User: The target is a SKP1-like protein from Pentapetalae, and the site is a largely helical surface with an adjoining loop.

Target sequence: MSSSTMLTLMSKDKEVFTIEQSLAIQSVTIKALVDDDCASSVIPLPNVDAKTLTLVIEFLKKHALFTAAKDEYTKLTQLENKEEVEDSENGEKKRAREEEKKKLDLLDNDVKSVCKDLNNETLLEVIQAANYLNIRALLDVTCQQVADSMKGKTPEEIRKMFKIKNDFTPEEEEAVRKENPWVHE

Starting minibinder: MTFREEFFDAILEVFAGKGQRKVRKKIKNMSFEELKEYFKKNRKEFEELYIAYLILEKIFKEQ

This is the structural model for those sequences.
Amino acid sequence: MSSSTMLTLMSKDKEVFTIEQSLAIQSVTIKALVDDDCASSVIPLPNVDAKTLTLVIEFLKKHALFTAAKDEYTKLTQLENKEEVEDSENGEKKRAREEEKKKLDLLDNDVKSVCKDLNNETLLEVIQAANYLNIRALLDVTCQQVADSMKGKTPEEIRKMFKIKNDFTPEEEEAVRKENPWVHE
Amino acid sequence: MTFREEFFDAILEVFAGKGQRKVRKKIKNMSFEELKEYFKKNRKEFEELYIAYLILEKIFKEQ
Repeated sequence: MSSSTMLTLMSKDKEVFTIEQSLAIQSVTIKALVDDDCASSVIPLPNVDAKTLTLVIEFLKKHALFTAAKDEYTKLTQLENKEEVEDSENGEKKRAREEEKKKLDLLDNDVKSVCKDLNNETLLEVIQAANYLNIRALLDVTCQQVADSMKGKTPEEIRKMFKIKNDFTPEEEEAVRKENPWVHE
Repeated sequence: MTFREEFFDAILEVFAGKGQRKVRKKIKNMSFEELKEYFKKNRKEFEELYIAYLILEKIFKEQ
């Protein structure tokens, strides 16, 4: 019997969100509160604004569907490996496994699409929230997106994209050049 | 593998491809502070990884 218990989250900017407990506990931080009986009232999230929390909740919903599909695909693979069956039964099990794999791939794409079109500032805010809430799957997806966004960019373009100052002084750049002459030109 | 290691691994895959197995080994074996100095010292080759380090510092400093 799945739980229908709802949790109430409050963003930094005071917006209130309701989420199923079963989805929210994908956050290790929230799970700890639930396990300690500290989740019966509003859970303030002082470091997560409403825009970011909307994205986090969307991710948690899609990731739960992906996890369920992954578990089902794993079961189908394990059953096929344990049984010796006739060729016709192997064909039916192979088709079922392939159909579940297609479903899994579609859900994997849905999960990755949650943050696909975010500007870089918003993407970093999602990463900060995922780290605060300890949601490893969201960290993995968003970190890959940061890496992908850098593809084909110069270091100066990347610094501008993420507002990272060049912390080399002209003197430090000259010192590095003298110490590593083999890479110039 | 820690979150920091996975972050750098993702960045390295984008920029280095198959030819960077030695750098992946260094990332696994070095502390976070050692990686900062390694990328900084070798910036002509690994400036994007140094910037990735600075992005990660920015993320964690705002907690």

How do they fit together?

Expert: Every structure and outcome here is predicted by computation, and none is measured. The binder has 63 residues, so all higher numbers belong to the target. Binder helix 1 lies along the target from Arg136 to Lys151. Helix 3 covers Pro155 through Phe168, with its far end against Leu124, Ile127 and Gln128.

User: What does I51F do?

Expert: Binder Ile51, in helix 3, rests against target Pro155, Ile158 and Arg159. The variant is far inferior by the score. No reliable binding arrangement emerges, perhaps because a rigid ring fits poorly where the branched isoleucine sits.

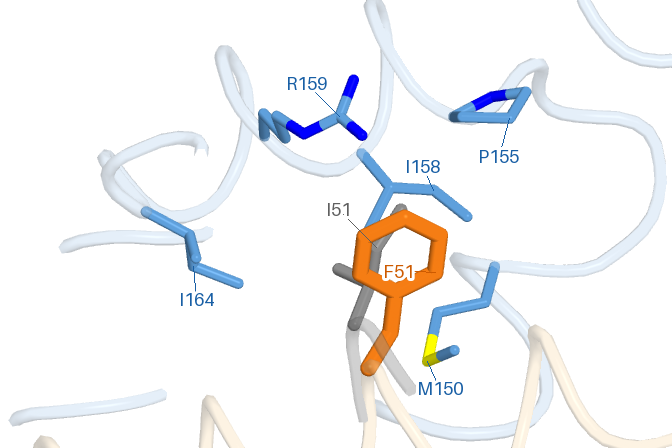
I51F, with the old side chain gray, the new one orange, and target residues including Pro155, Ile158 and Arg159 blue. Here and below, any dashes link polar atoms that lie close in one sampled model; the text follows the consensus of the predictions, so the two can differ.

User: And E48W?

Expert: Binder Glu48, also in helix 3, only grazes target Pro155 and Ile158. The predicted effect is negative, so the starting design remains the current lead. Tryptophan settles against Ile158, but binder Lys58 loses its hydrogen bond to the target's Phe162 backbone, which may outweigh the added packing.

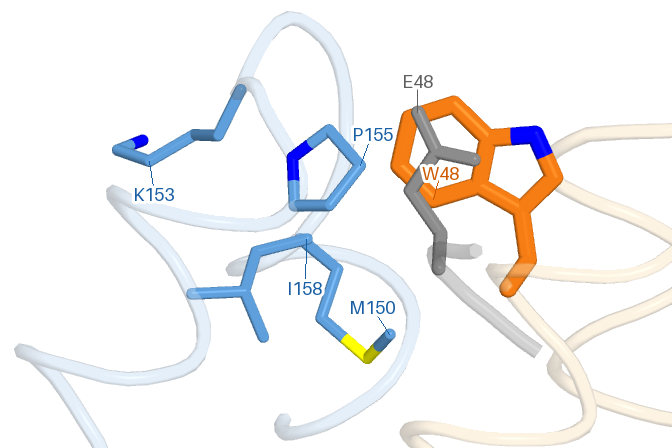
E48W beside target Met150, Lys153, Pro155 and Ile158.

User: What about F3L, in helix 1?

Expert: Binder Phe3 touches target Leu139 and Cys143. This variant is superior by the score and becomes the current lead. Leucine meets Ile127 and Asn131 instead, while binder Ala10 gains Cys143, Ile55 gains Leu124, and Phe60 leaves Asn131. The smaller side chain may let both helices seat more comfortably.

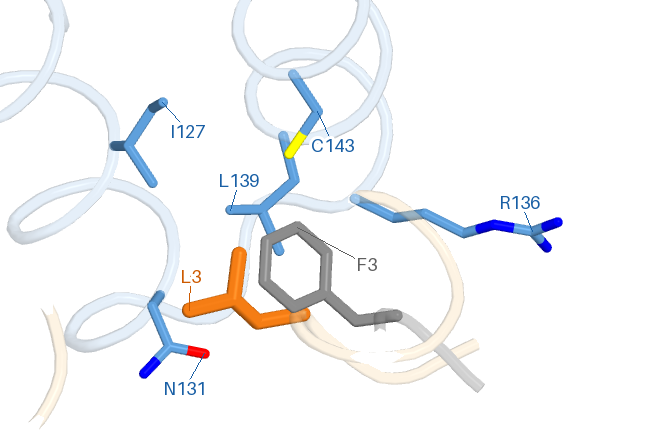
F3L among target Ile127, Asn131, Leu139 and Cys143.

User: How does E6Q fare on that background?

Expert: Binder Glu6, in helix 1, lies against target Asp140, putting negative charges close together. The predicted effect is roughly neutral, and the mutation is not kept. Glutamine hydrogen-bonds to Asp140 and the Arg136 backbone and touches Leu139. These contacts look favorable and do not explain the lack of gain.

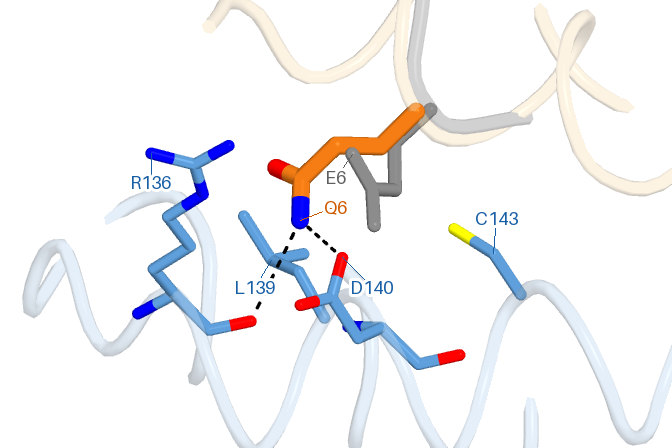
E6Q with target Arg136, Leu139 and Asp140.

User: What comes of I51D?

Expert: Binder Ile51 still sits against target Pro155, Ile158 and Arg159. The predicted effect is strongly negative, and the current lead stands. The binder finds no dependable placement, so there are no new contacts to read. Although aspartate could in principle pair with Arg159, it probably costs too much to strip water from a charged group beside proline and isoleucine while also giving up hydrophobic packing.

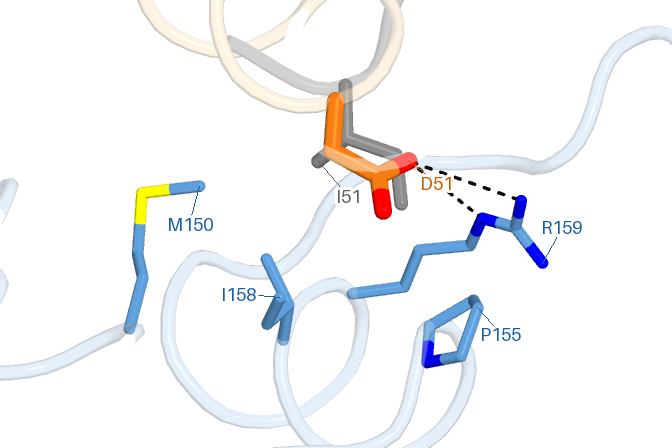
I51D near target Met150, Pro155, Ile158 and Arg159.

User: What happens with E62D?

Expert: Binder Glu62, at the end of helix 3, hardly reaches target Gln128. By the score, the variant is about level with the current lead, which keeps its glutamate. The shorter aspartate retains the charge and the marginal contact, so this position probably contributes little.

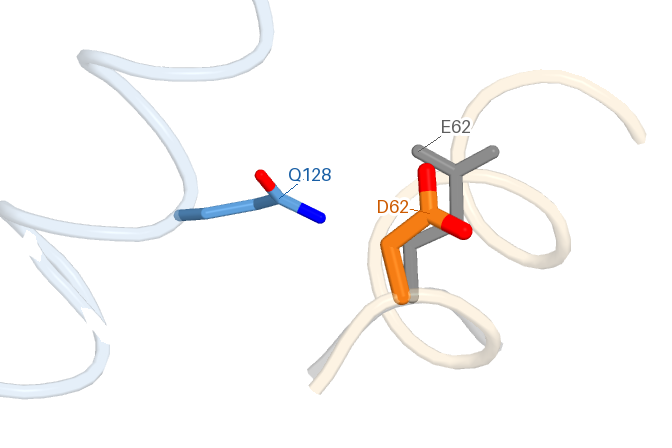
E62D beside target Gln128.

User: How about the pair E6R/F7W?

Expert: In helix 1, binder Glu6 faces the like charge of target Asp140, and Phe7 lies on Cys143 and Val146. The predicted effect is positive, making F3L/E6R/F7W the current lead. Arg6 forms a salt bridge with Asp140 and lies along Arg136 and Leu139, though Arg136 carries the same charge. Trp7 meets the same partners as phenylalanine with a larger ring. Charge pairing and fuller packing are both plausible reasons, but the mutations arrive together, so neither can take the credit alone.

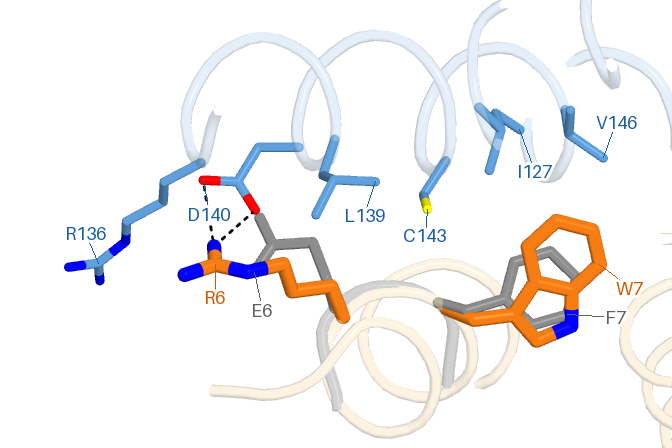
E6R/F7W with target Arg136, Leu139, Asp140, Cys143 and Val146.

User: What does I51F do in this new setting?

Expert: Binder Ile51 has kept its place on target Pro155, Ile158 and Arg159. By the score, the variant is far inferior to the current lead. This time phenylalanine is modelled against those same residues, but binder Glu47 loses its salt bridge to Arg159, and Tyr50 no longer packs against Asp167. The ring seems to be accommodated at its neighbors' expense.

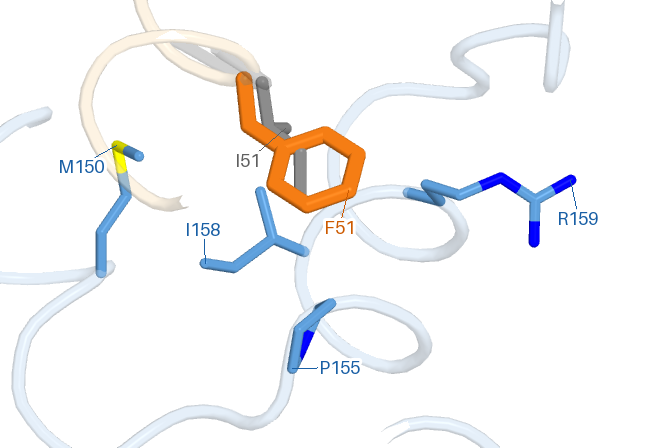
I51F among target Met150, Pro155, Ile158 and Arg159.

User: And I59L?

Expert: Binder Ile59, late in helix 3, touches target Leu124, Ile127 and Gln128, and its backbone hydrogen-bonds to Gln128. The score is essentially unchanged, so isoleucine stays. Leucine lets go of Ile127 but holds the rest. Elsewhere, binder Trp7 gains Leu124, while Arg6 loses packing on Asp140 and Gln63 on Gln128. This patch appears to accept either aliphatic shape.

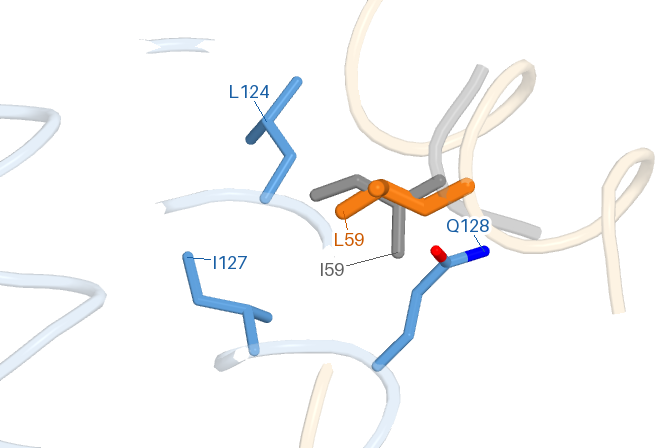
I59L against target Leu124, Ile127 and Gln128.

User: What is predicted for I55V/Q63L?

Expert: Binder Ile55, in helix 3, contacts target Leu124, Phe162 and Ile164, while the terminal Gln63 leans on Gln128. The pair has a large negative predicted effect and is dropped. Valine keeps Phe162 and Ile164 but falls short of Leu124, and Leu63 finds no lasting partner. The salt bridge from binder Arg43 to Glu173 also disappears. A gap left by the shorter valine is a plausible cause, though the two mutations are not separated here.

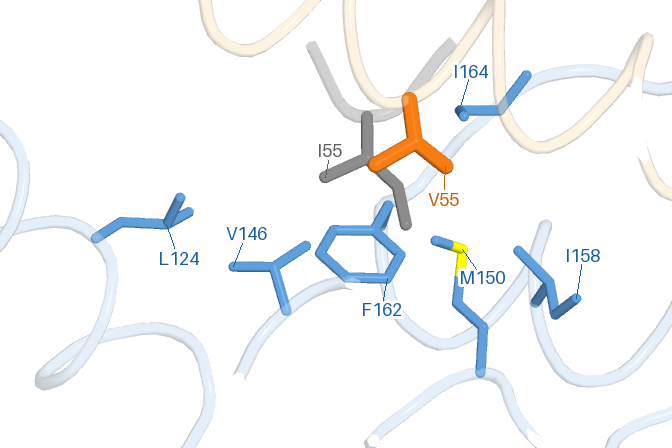
I55V surrounded by target Leu124, Met150, Phe162 and Ile164.

User: What about I51F/I55V?

Expert: These binder isoleucines sit a helical turn apart, Ile51 on target Pro155, Ile158 and Arg159, and Ile55 on Leu124, Phe162 and Ile164. The combination is far inferior by the score. No trustworthy complex is predicted, which suggests that trimming one side chain does not make useful room for enlarging the other.

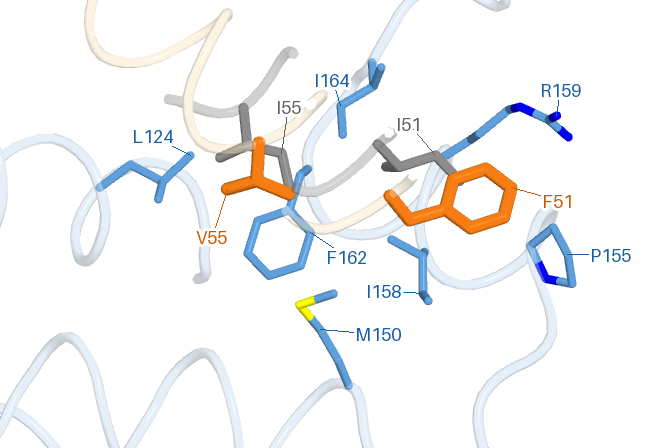
I51F/I55V with target Leu124, Pro155, Ile158, Arg159, Phe162 and Ile164.

User: And I51F/E62Q?

Expert: Binder Ile51 occupies the target patch of Pro155, Ile158 and Arg159, whereas Glu62 only brushes Gln128. Here the predicted effect is sharply negative, leaving the current lead in place. Phe51 reaches the same patch and Gln62 stays peripheral, but the salt bridge between binder Glu47 and Arg159 is lost. Since I51F alone does similar damage, the ring is the likely cause.

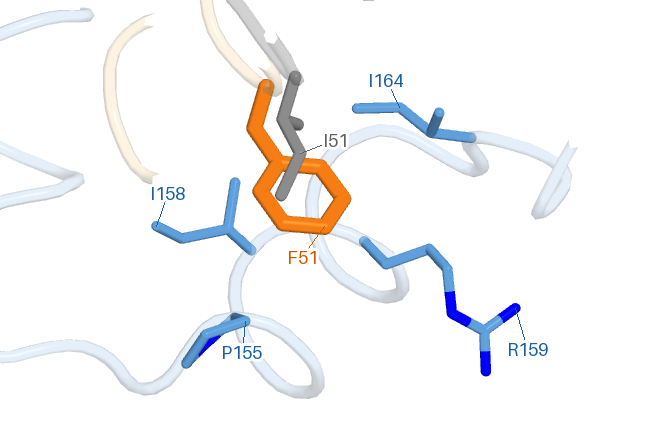
I51F beside target Pro155, Ile158, Arg159 and Ile164.

User: Back in helix 1, how does W7L fare?

Expert: Binder Trp7 covers target Cys143 and Val146. Leucine is far inferior by the score, so tryptophan is retained. Leu7 still touches both residues, yet binder Ile59 comes away from Leu124 and Ile127, and Gln63 from Gln128. The bulky ring may therefore help position the end of helix 3 as well as covering its own patch.

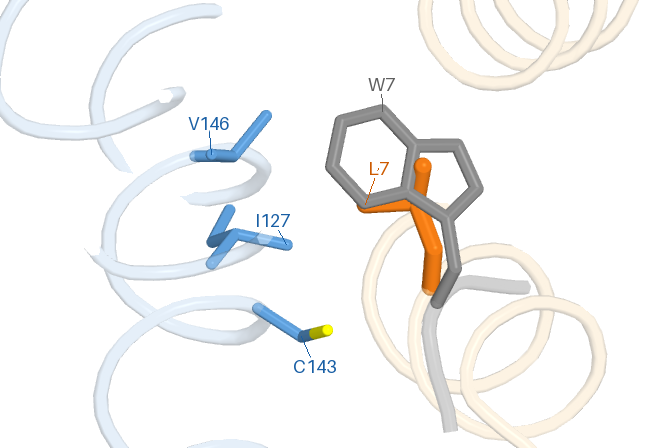
W7L near target Ile127, Cys143 and Val146.

User: What does K58Y change?

Expert: Binder Lys58, in helix 3, donates a hydrogen bond to the backbone of target Phe162. The mutation's predicted effect is negative, and it is not carried forward. Tyrosine rests on Leu124 and gives up that bond. The new packing apparently does not repay the loss of a polar link that the long, flexible lysine can reach.

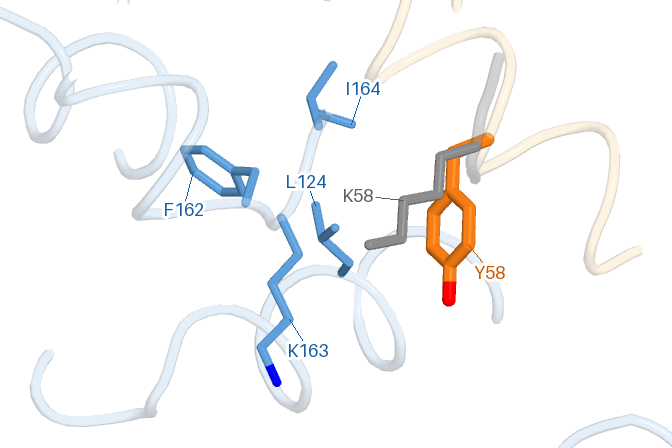
K58Y with target Leu124, Phe162, Lys163 and Ile164.

User: How does I51F/I59L come out?

Expert: Binder Ile51 meets target Pro155, Ile158 and Arg159, and Ile59 meets Leu124, Ile127 and Gln128. Against the current lead, this variant is far inferior by the score. Both replacements keep those partners, but the Glu47 salt bridge to Arg159 goes, as does the packing of binder Tyr50 on Asp167 and Ile11 on Met150. New contacts from binder Phe15 to Lys151 and Ile55 to Met150 do not compensate. I59L alone is about neutral, which again points to phenylalanine.

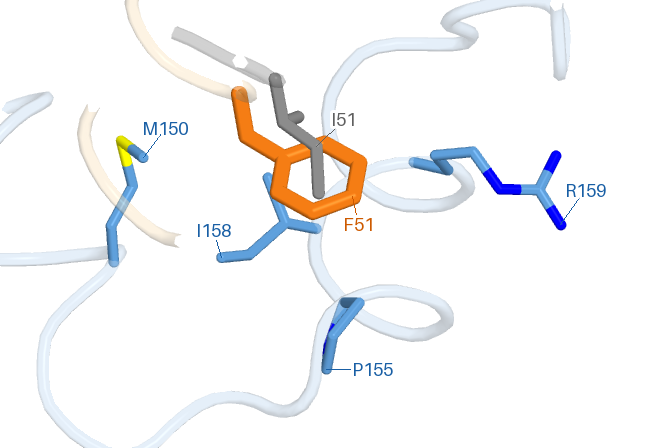
I51F facing target Met150, Pro155, Ile158 and Arg159.

User: What about R43L?

Expert: Binder Arg43, early in helix 3, lies against target Phe168 and forms a salt bridge with Glu173. The predicted effect is close to neutral, and the current lead is unchanged. Leucine keeps the Phe168 contact without the salt bridge. Binder Glu47 also loses its bridge to Arg159, and Gln63 leaves Gln128. These charge pairs seem dispensable, so losing the Glu47 bridge probably cannot by itself explain the I51F results.

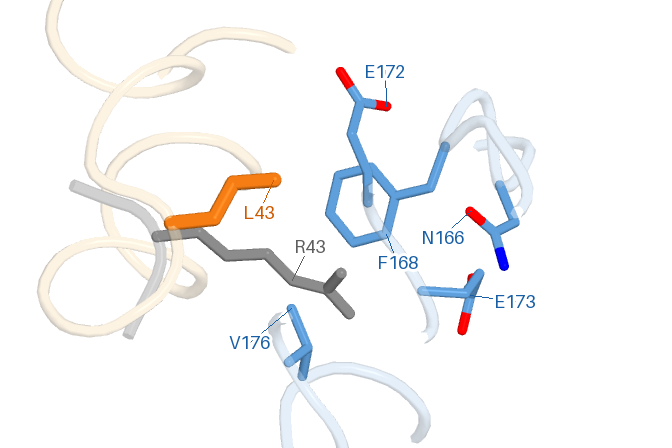
R43L beside target Phe168, Glu172 and Glu173.

User: And E47F/Y50N?

Expert: In helix 3, binder Glu47 touches target Pro155 and pairs with Arg159. Tyr50 hydrogen-bonds to Asp167 and lies against both it and Phe168. The predicted effect is strongly negative, and neither mutation is kept. No convincing bound arrangement remains. Asparagine may be too short to replace tyrosine on the target loop, or phenylalanine may crowd Pro155, but their shares cannot be told apart.

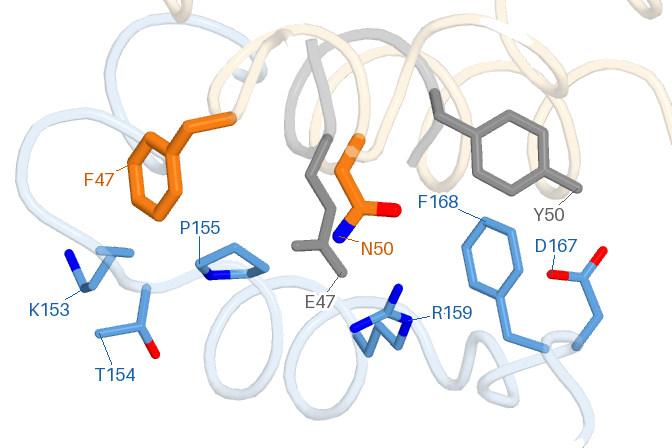
E47F/Y50N laid onto the earlier design's pose, with target Pro155, Arg159, Asp167 and Phe168.

User: What happens with E48Y/Q63L?

Expert: In the current lead, binder Glu48 touches target Pro155, and Gln63 touches Gln128. The variant is about equal by the score and is not adopted. Tyr48 lies on Pro155 and Ile158 and hydrogen-bonds to the Lys153 backbone, Leu63 stays on Gln128, and binder Lys58 gains contacts with Lys163 and Ile164. The contacts do not explain why nothing improves. That Q63L is tolerated here does hint that valine is the costlier half of I55V/Q63L.

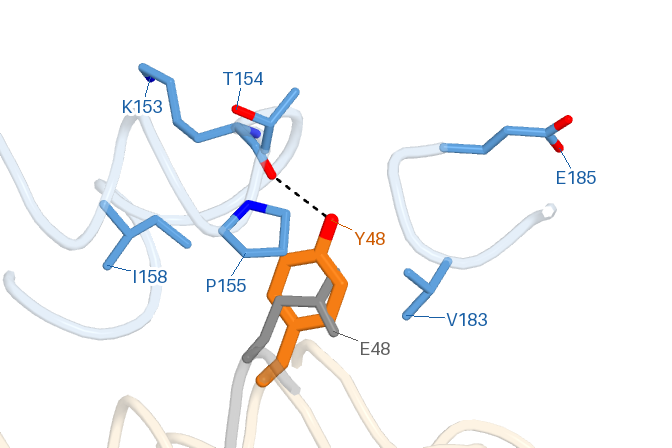
E48Y near target Lys153, Pro155 and Ile158.

User: Which design is best overall?

Expert: It is F3L/E6R/F7W, which is far superior to the starting design by the score and has a confidently predicted interface.

Final sequence: MTLRERWFDAILEVFAGKGQRKVRKKIKNMSFEELKEYFKKNRKEFEELYIAYLILEKIFKEQ

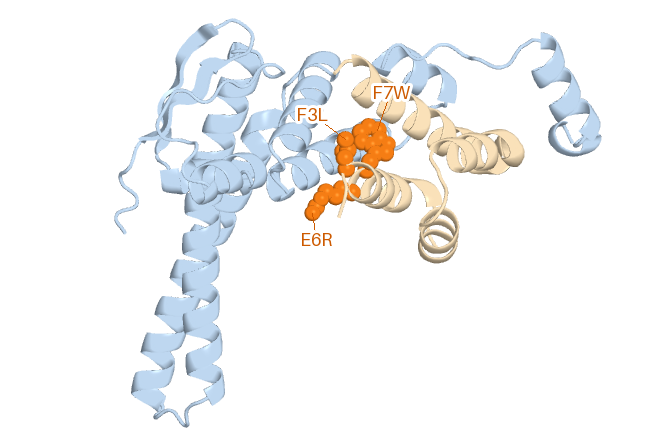
The whole final complex, with the target pale blue, the binder pale orange, and the side chains of F3L/E6R/F7W as orange spheres.

User: So what does this target want from a binder?

Expert: In binder helix 1, the predictions favor leucine over phenylalanine at position 3, beside target Ile127 and Asn131. They also favor arginine at 6, facing Asp140, together with tryptophan at 7 over Cys143 and Val146.

In helix 3, they favor a row of aliphatic side chains: Ile51 on Pro155 and Ile158, Ile55 spanning Leu124, Phe162 and Ile164, and isoleucine or leucine at 59. Lys58 is worth keeping for its bond to the Phe162 backbone, as is the combination of Glu47 and Tyr50. Binder positions 43 and 62 tolerate the changes tried, and extra aromatic contact at 48 brings no predicted gain.

The changes to avoid are phenylalanine or aspartate at 51, leucine at 7, tyrosine at 58, tryptophan at 48, the E47F/Y50N pair and probably valine at 55. On this surface, the predictions favor side chains of well-matched size and shape over simply adding contacts.